Side-chain swaps in a nanobody against a bacterial synthase

The surface this nanobody covers is a patch of helices and adjoining loops on 2-C-methyl-D-erythritol 2,4-cyclodiphosphate synthase from Spirochaetota. Every structure and outcome here comes from comparing computed models, with nothing measured.

Target sequence: MYTGLGYDIHKLVRNRKFILGNIEIPYSKGFLAHSDGDVLIHALIDALLGAGGFGDIGSYFPDNDPAYKGIDSSLLLQKTMTMLTNEKYQLINIDATIICQKPKIGTYKDIIKEKLSQLTGLPKERISIKGKTKECMDSAGKGKAVEVFCAVLIKRGE

Starting nanobody: QVQLVESGGGLVQAGGSLRLSCAASRRGILFVIVAWFRQAPGKEREFVAKIYLNGKTTTYGDSVKGRFTISRDNAEYLVYLQMDSLKPEDTAVYYCAATDKSSESNDESAFDYWGQGTQVTVSS

Computed backbone of the complex, before any changes:
């Protein structure tokens, strides 16, 4: 059994889409990023790469690489899952904490879980999505950014 | 072991169109770069086009700009080469090539996986 911890933060700016867990959430701002800025999927990738001993997301998907400009982050997740499968790793569970002052994400948690289940093959019951605010502490608590911590557990097959 | 498989080749009259497809022999594989090369009889293999994983960043050889379009459908794991306004000098074996290493190089050496090729013949 191997654990991985991932972290990501993206600034919120006007004229960008707010895409979280591959779900577009209506809001006046979205993520400033080289990709689509999906901070949840990025933290999940970071956790998966860490658990597999591959390194971090920046080493595999650099934000200056034209291959990833504007990319749907679910494609990066698919690449990561393939890397795990090629090394005979099996994903066991996901536990993510999303620090987001606005928009409220509570009504989207179930659809996000369903989408992540679809993307990873993991049953929804093994996916935990938790929302927090920081009570106006730091950039995430002031609504200028969204942060995600993601933990995963994987095992190596025979 | 992953192999690429080209399809859609054939005989077409000058001015016509043809669409080539490329797939991996194993489903569910997305390469960072997929490219088309071609080799006419008695000539060296030449770069035709490439497309990056984002499906938007593309590069074309000078001889095909404006006539050929590379695209990819990541949901179906397919890459296409749409060839319009075909000329007899487009007659060649067309090869699909791929790599998981992002590179600006259009040399054959930048690509790790290759297909066996599909013949395109453009008659005058």
């Amino acid at each position: 059994m191997y654990t991985g911890l991932g972290y990501d933060i993206h600034k919120l700016v006007r004229n960008r889409k707010f895409i979280l867990g591959n779900i577009e959430i209506p809001y006046s701002k979205g993520f400033l990023a080289h990709s689509d800025g999906d901070v949840l999927i990025h933290a999940l990738i970071d956790a998966l790469l860490g658990a597999g001993g591959f390194g971090d997301i920046g080493s595999y998907f650099p934000d200056n690489d034209p291959a990833y400009k504007g990319i749907d982050s679910s494609l990066l997740l698919q690449k990561t899952m393939t890397m795990l499968t090629n090394e005979k790793y099996q994903l066991i569970n996901i536990d993510a904490t999303i620090i987001c002052q606005k928009p409220k994400i509570g009504t989207y948690k179930d659809i996000i879980k369903e989408k992540l289940s679809q993307l990873t093959g993991l049953p929804k019951e093994r996916i935990s999505i938790k929302g927090k605010t920081k009570e106006c502490m730091d950039s995430a608590g002031k609504g200028k950014a969204v942060e995600v911590f993601c933990a995963v557990l994987i095992k190596r097959g025979e | 072991q992953v192999q690429l498989v080209e399809s859609g080749g054939g005989l077409v009259q000058a001015g016509g169109s043809l669409r080539l497809s490329c797939a991996a022999s194993r489903r569910g594989i997305l390469f960072v770069i997929v490219a088309w090369f071609r080799q006419a009889p008695g000539k060296e293999r030449e770069f035709v086009a490439k497309i990056y994983l984002n499906g938007k960043t593309t590069t074309y050889g000078d001889s095909v700009k404006g006539r050929f379009t590379i695209s990819r459908d990541n949901a179906e794991y397919l890459v296409y080469l749409q060839m319009d306004s075909l000329k007899p000098e487009d007659t060649a074996v067309y090869y699909c090539a791929a790599t998981d290493k992002s590179s600006e190089s259009n040399d054959e050496s930048a690509f790790d996986y290759w297909g066996q090729g599909t013949q395109v013949t453009v008659s005058s």

Numbering runs sequentially along each chain. Each candidate is built on the template, the best design so far, and compared with it.

1. The first candidate has tyrosine in place of Phe31, which grazes target Lys79, and tryptophan in place of Tyr52, which rests on target Pro66 and Ala67. How does it fare? Result: worse, by prediction. No reliable pose emerges, so contacts cannot explain why, and the starting design remains the template.

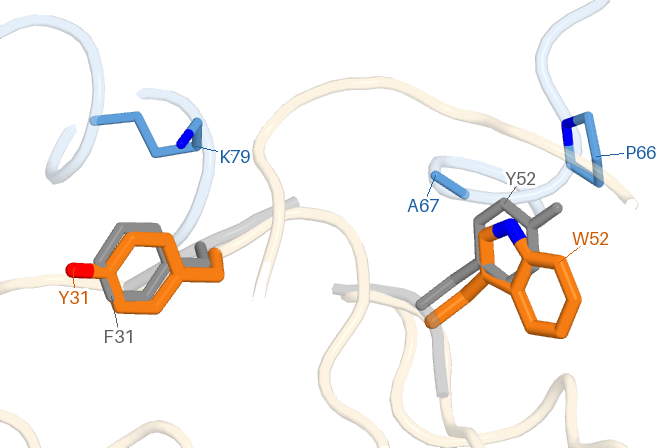
Binder Tyr31 and Trp52 near target Pro66, Ala67 and Lys79, with old side chains gray, new ones orange and target residues blue. Here and below, any dashes link polar atoms that lie close in one sampled model; the discussion ignores those that don't recur across predictions.

2. Take leucine in place of Tyr52, the CDR2 residue against target Pro66 and Ala67. Is this a stronger or weaker candidate? Result: stronger, the model suggests, and it becomes the template. Leucine keeps both contacts, although binder Thr57 loses its hydrogen bond to the target backbone. A smaller hydrocarbon side chain may fit this nonpolar spot more comfortably.

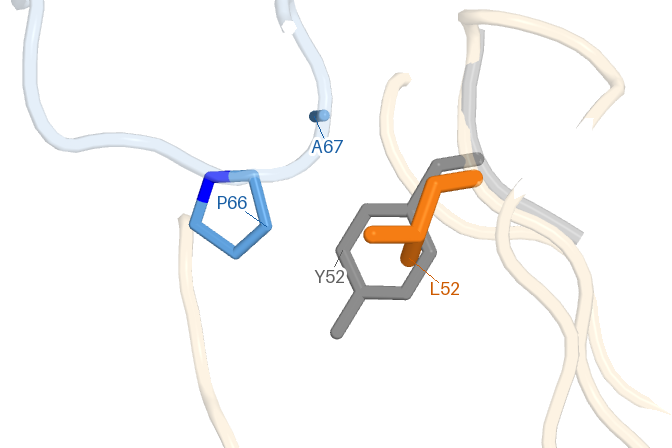
Leucine in place of Tyr52, beside target Pro66 and Ala67.

3. In CDR1, Leu30 lies against target Gln78 and makes a backbone hydrogen bond to target Lys79. Would phenylalanine in place of Leu30 hurt binding? Result: no real effect is predicted, so the template stays. The ring keeps the bond and touches target Leu75, Gln78 and Lys79, but binder Tyr77 stops leaning on Gln78, perhaps cancelling the gain.

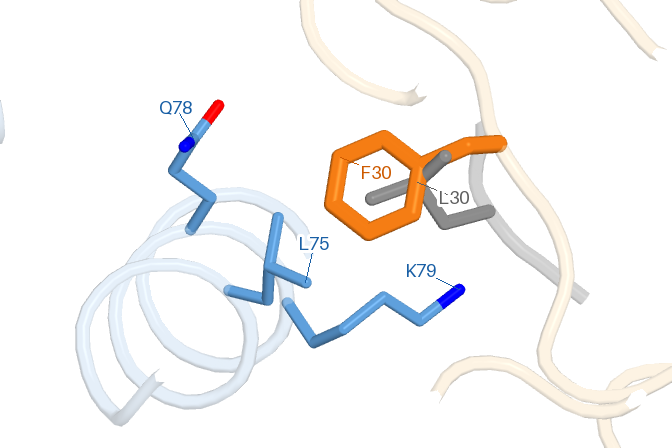
Phenylalanine in place of Leu30, beside target Leu75, Gln78 and Lys79.

4. Consider methionine in place of Val34 in CDR1 and serine in place of Thr99 in CDR3, where neither old residue steadily touches the target. Is this an upgrade? Result: yes, a predicted upgrade, and both swaps are kept. Neither newcomer makes steady contact, but binder Leu30 now reaches target Leu75, suggesting an indirect effect on how the loops sit.

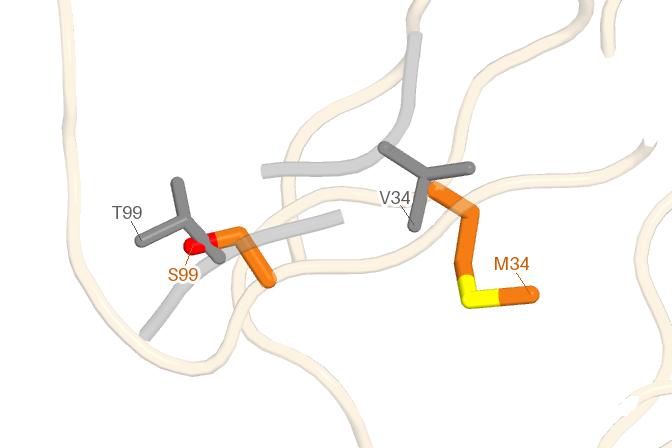
Binder Met34 and Ser99, with no target residue near enough to draw.

5. Next come tyrosine in place of Arg27 and phenylalanine in place of both Ile29 and Leu30. Of the old residues, only Leu30 has steady contacts, with target Leu75, Gln78 and Lys79. How does this candidate compare? Result: it is predicted to fare better and becomes the template. Tyr27 meets target Thr82 and Asn86, Phe30 covers target Gln78, Lys79 and Thr82, and Phe29 has no steady partner. Binder Val32 gains target Ala67 and Tyr68, while binder Tyr77 loses its hydrogen bond to Gln78. Broad rings lying along the helix plausibly help, though no single swap can take the credit.

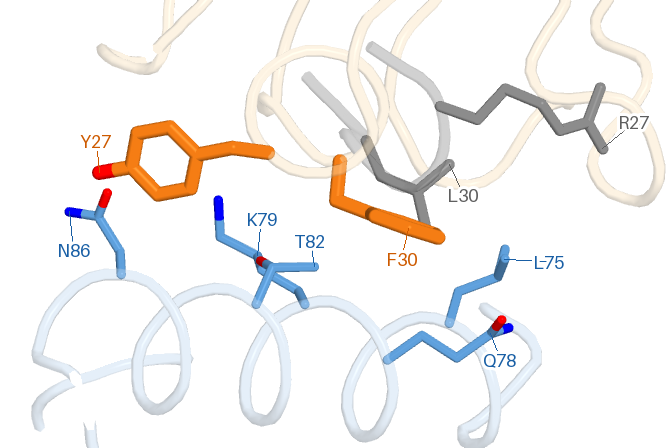
Binder Tyr27 and Phe30 with target Leu75, Gln78, Lys79, Thr82 and Asn86.

6. Put lysine in place of Tyr27, proline in place of Leu53 and tryptophan in place of Lys56. Tyr27 touches target Thr82 and Asn86, Leu53 touches target Ile71, and Lys56 hydrogen-bonds to the backbone of target Gly70. Would this hurt binding? Result: yes, it is predicted to hurt badly, and the template stands. The model cannot place this nanobody reliably. Proline might distort CDR2, but any of the swaps could be responsible.

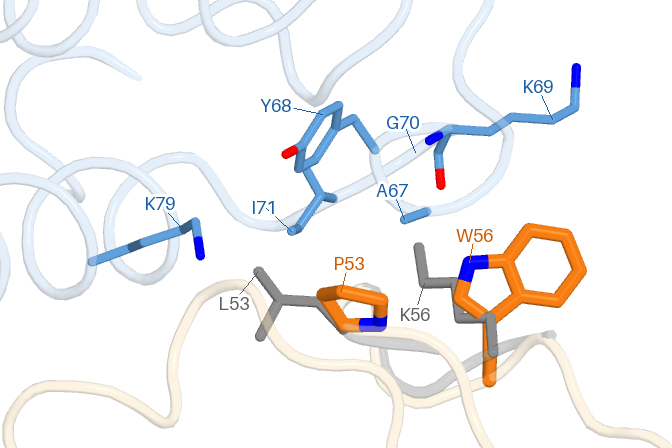
Binder Pro53 and Trp56, laid onto the template's pose near target Gly70 and Ile71.

7. Now try proline in place of Val32, arginine in place of Leu52 and histidine in place of Leu53. Together, the old residues cover target Pro66, Ala67, Tyr68 and Ile71. Is that an upgrade? Result: no, it is a steep predicted downgrade and is dropped. No dependable pose appears. Polar side chains may suit this largely nonpolar patch poorly, and proline constrains the backbone.

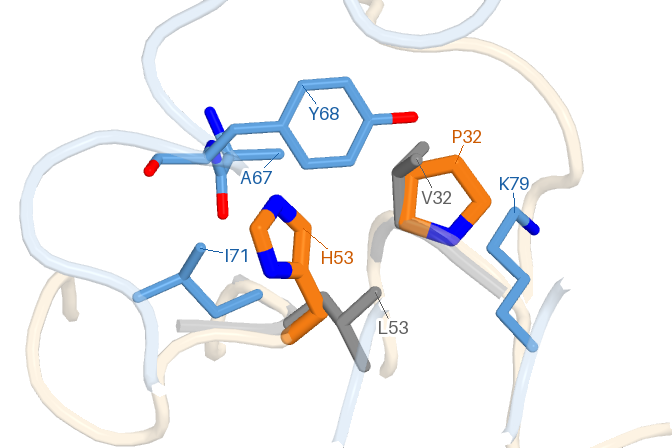
Binder Pro32 and His53, laid onto the template's pose near target Ala67, Tyr68 and Ile71.

8. This candidate has arginine in place of both Tyr27 and Glu104, and threonine in place of Ser99. Only Tyr27 has steady partners beforehand, target Thr82 and Asn86. Stronger or weaker? Result: much weaker, by prediction, so the template holds. No new residue makes steady contact. Binder Leu53 gains target Tyr68, but binder Phe30 loses target Thr82 and binder Val32 loses both partners, suggesting that CDR1 loosens.

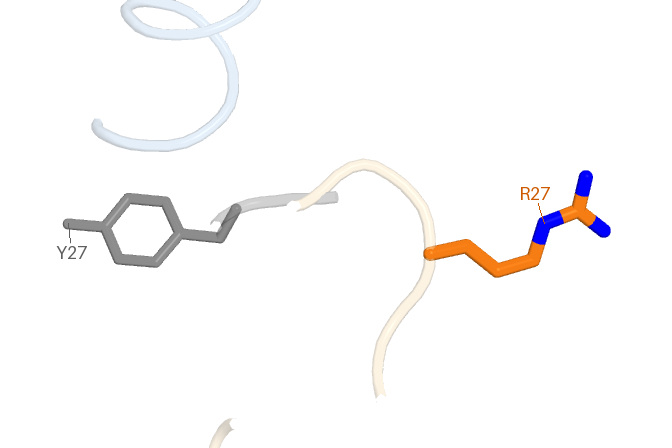
Arginine in place of Tyr27, with the old binder laid onto the new pose and no target residue near enough to draw.

9. Take arginine in place of Tyr27, leucine in place of Phe30 and glutamate in place of Asp100. The rings lie along the target helix from Gln78 to Asn86, and Asp100 forms a salt bridge with target Lys79. How does this fare? Result: far worse in the model, and it is set aside. Arg27 has no steady contact, Leu30 misses target Thr82, and Glu100 only brushes Lys79. Binder Val32 and Lys56 lose their contacts, though binder Tyr77 regains target Gln78. Reduced packing and the lost bridge probably share the blame.

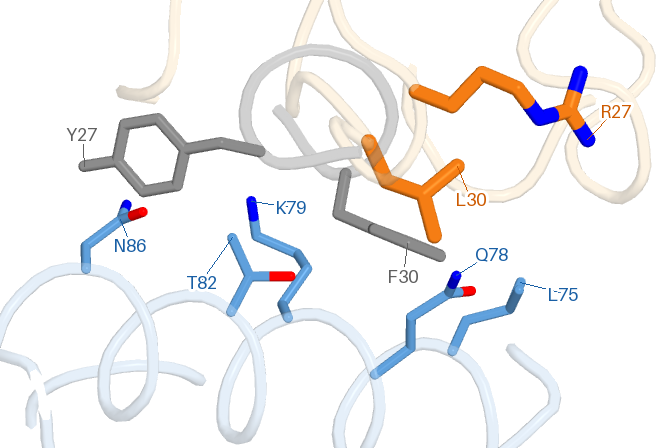
Binder Arg27 and Leu30 with target Gln78, Lys79, Thr82 and Asn86.

10. Binder Asn54 hydrogen-bonds to the backbone of target Pro66, Ala67 and Lys69 and nestles against target Ala67 and Ile71. Binder Phe31 skims target Lys79, and binder Lys56 bonds to target Gly70. Do tyrosine in place of both Phe31 and Lys56 and leucine in place of Asn54 make a stronger or weaker candidate? Result: far weaker, as computed, and none is kept. The pose is uncertain, but leucine lacks asparagine's hydrogen-bonding amide, which may contribute.

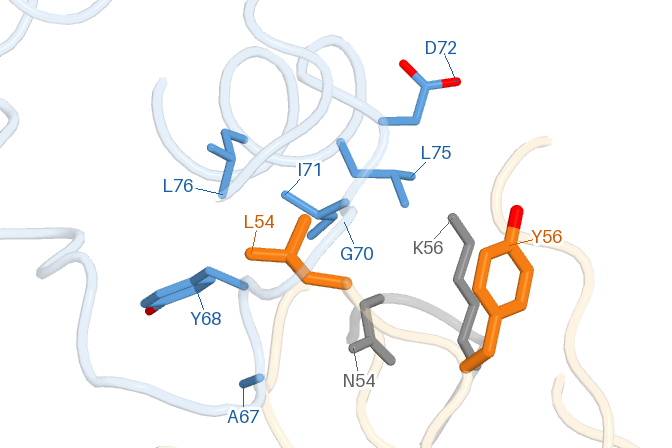
Binder Leu54 and Tyr56, laid onto the template's pose near target Ala67, Gly70 and Ile71.

11. Suppose we put serine in place of Phe30, which covers target Gln78, Lys79 and Thr82, and phenylalanine in place of Asn54, which bonds to the target backbone. Would binding suffer? Result: yes, severely, according to the prediction, so the template stays. No trustworthy pose forms. Serine offers little packing surface, and phenylalanine may be too bulky and nonpolar for asparagine's niche.

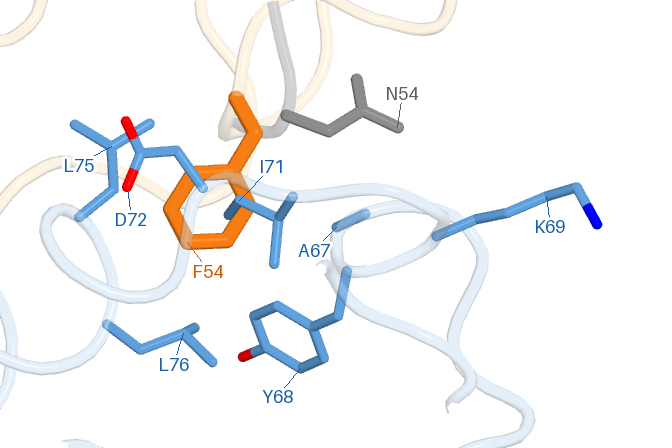
Binder Phe54, laid onto the template's pose near target Ala67, Lys69 and Ile71.

12. In CDR3, Ser102 hydrogen-bonds to target Asp65. Is glycine in place of Ser102 an upgrade? Result: no, it is a large predicted downgrade and is not adopted. Glycine makes no steady contact, and binder Val32 loses target Tyr68. The likely cost is removing the hydroxyl that serves Asp65 with nothing taking over.

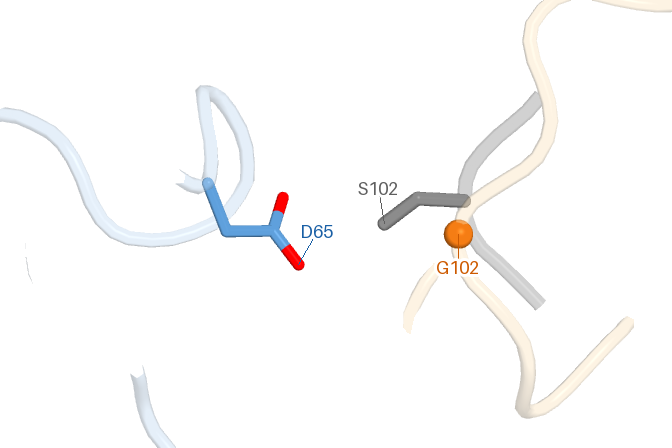
Glycine in place of Ser102, beside target Asp65.

13. Consider arginine in place of Leu53, which touches target Ile71, and serine in place of Lys56, which bonds to target Gly70. How does this pair fare? Result: far worse, by prediction, leaving the template unchanged. Without a reliable pose, we can only suspect that charge suits Ile71 poorly or that serine is too short to reach Gly70.

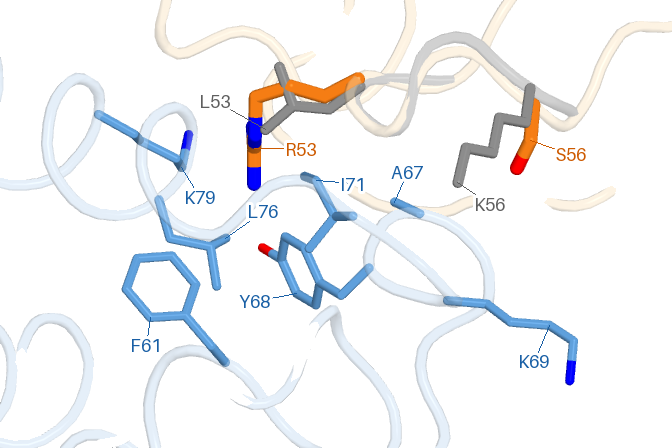
Binder Arg53 and Ser56, laid onto the template's pose near target Tyr68, Ile71 and Lys79.

14. Here we have leucine in place of Phe31, which grazes target Lys79, and arginine in place of both Leu52 and Asn54, which engage the stretch around target Pro66 and Ala67. Stronger or weaker? Result: much weaker in the model, and it is discarded. Its placement is unresolved, though two long, positive side chains could crowd a close-fitting CDR2.

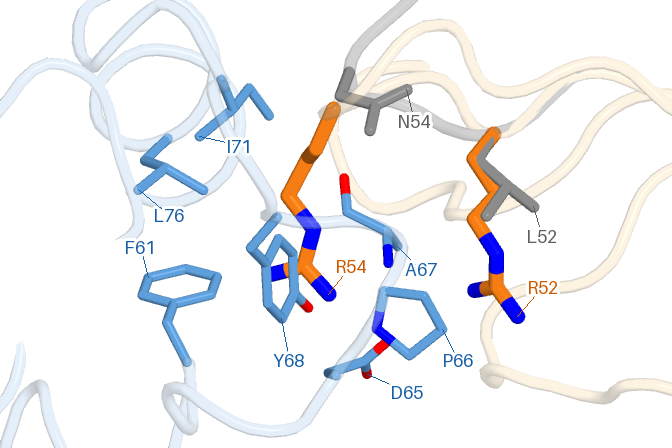
Binder Arg52 and Arg54, laid onto the template's pose near target Pro66, Ala67 and Ile71.

15. Try lysine in place of Arg26, asparagine in place of Asp100 and aspartate in place of Ser102. The old residues respectively brush target Thr82, pair with target Lys79 and bond to target Asp65. Would this hurt binding? Result: yes, a heavy loss is predicted, and the template stands. The pose is unreliable, but charge offers a possible reason: asparagine cannot form a salt bridge, and aspartate may repel Asp65.

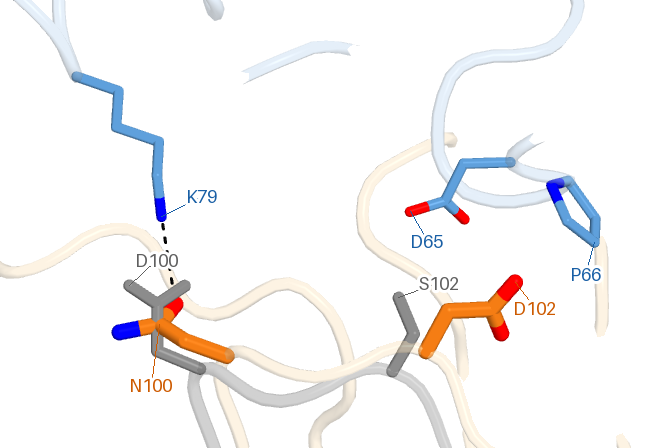
Binder Asn100 and Asp102 with target Asp65, Pro66 and Lys79.

16. Take alanine in place of Ile33, glycine in place of Ser102 and valine in place of Ala110. Only Ser102 has a steady partner, target Asp65. Is this an upgrade? Result: yes, a predicted upgrade, and all three are kept. None makes steady contact, but binder Ser103 now hydrogen-bonds to Asp65 and binder Glu104 meets target Pro66. Since glycine alone fares badly, one or both companion swaps may let CDR3 resettle so that the neighboring serine takes over.

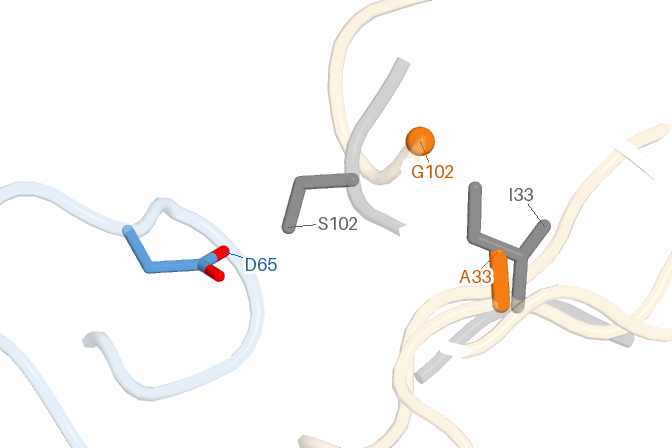
Binder Ala33 and Gly102 with target Asp65.

Candidate 16 is the best overall, with a confidently modelled interface and far better predicted binding than the start. It carries Tyr27, Phe29, Phe30, Ala33, Met34, Leu52, Ser99, Gly102 and Val110.

Final nanobody: QVQLVESGGGLVQAGGSLRLSCAASRYGFFFVAMAWFRQAPGKEREFVAKILLNGKTTTYGDSVKGRFTISRDNAEYLVYLQMDSLKPEDTAVYYCAASDKGSESNDESVFDYWGQGTQVTVSS

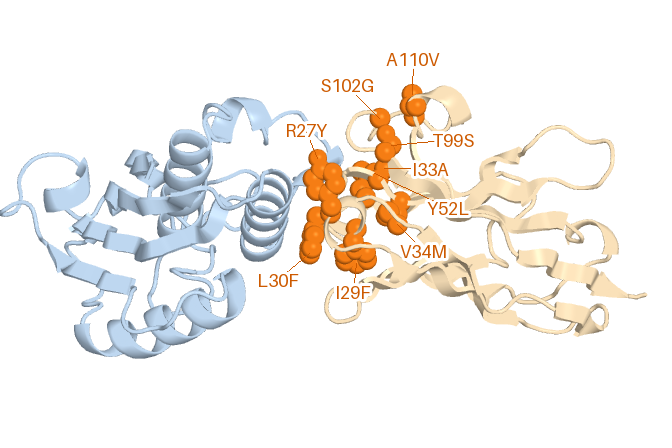
The whole final complex, target pale blue and binder pale orange, with side chains that differ from the start as orange spheres.

So what does this target want? Along its helix from Gln78 to Asn86, the predictions favor aromatic rings at binder positions 27 and 30 together, with binder Asp100 pairing with target Lys79. Over target Pro66 to Ile71, they favor modest nonpolar side chains, binder Val32, Leu52 and Leu53, while binder Asn54 and Lys56 hydrogen-bond to the target backbone. Target Asp65 appears to need a hydrogen-bond donor, which serine supplies from binder position 102 or 103.

The predictions disfavor candidates that bring bulky rings, arginine or proline into binder positions 52 to 54, disturb the salt bridge, or leave target Asp65 unpartnered, though most of that evidence comes from combined swaps. They also reward some changes at positions with no steady target contact, so a swap is best judged together with its neighbors.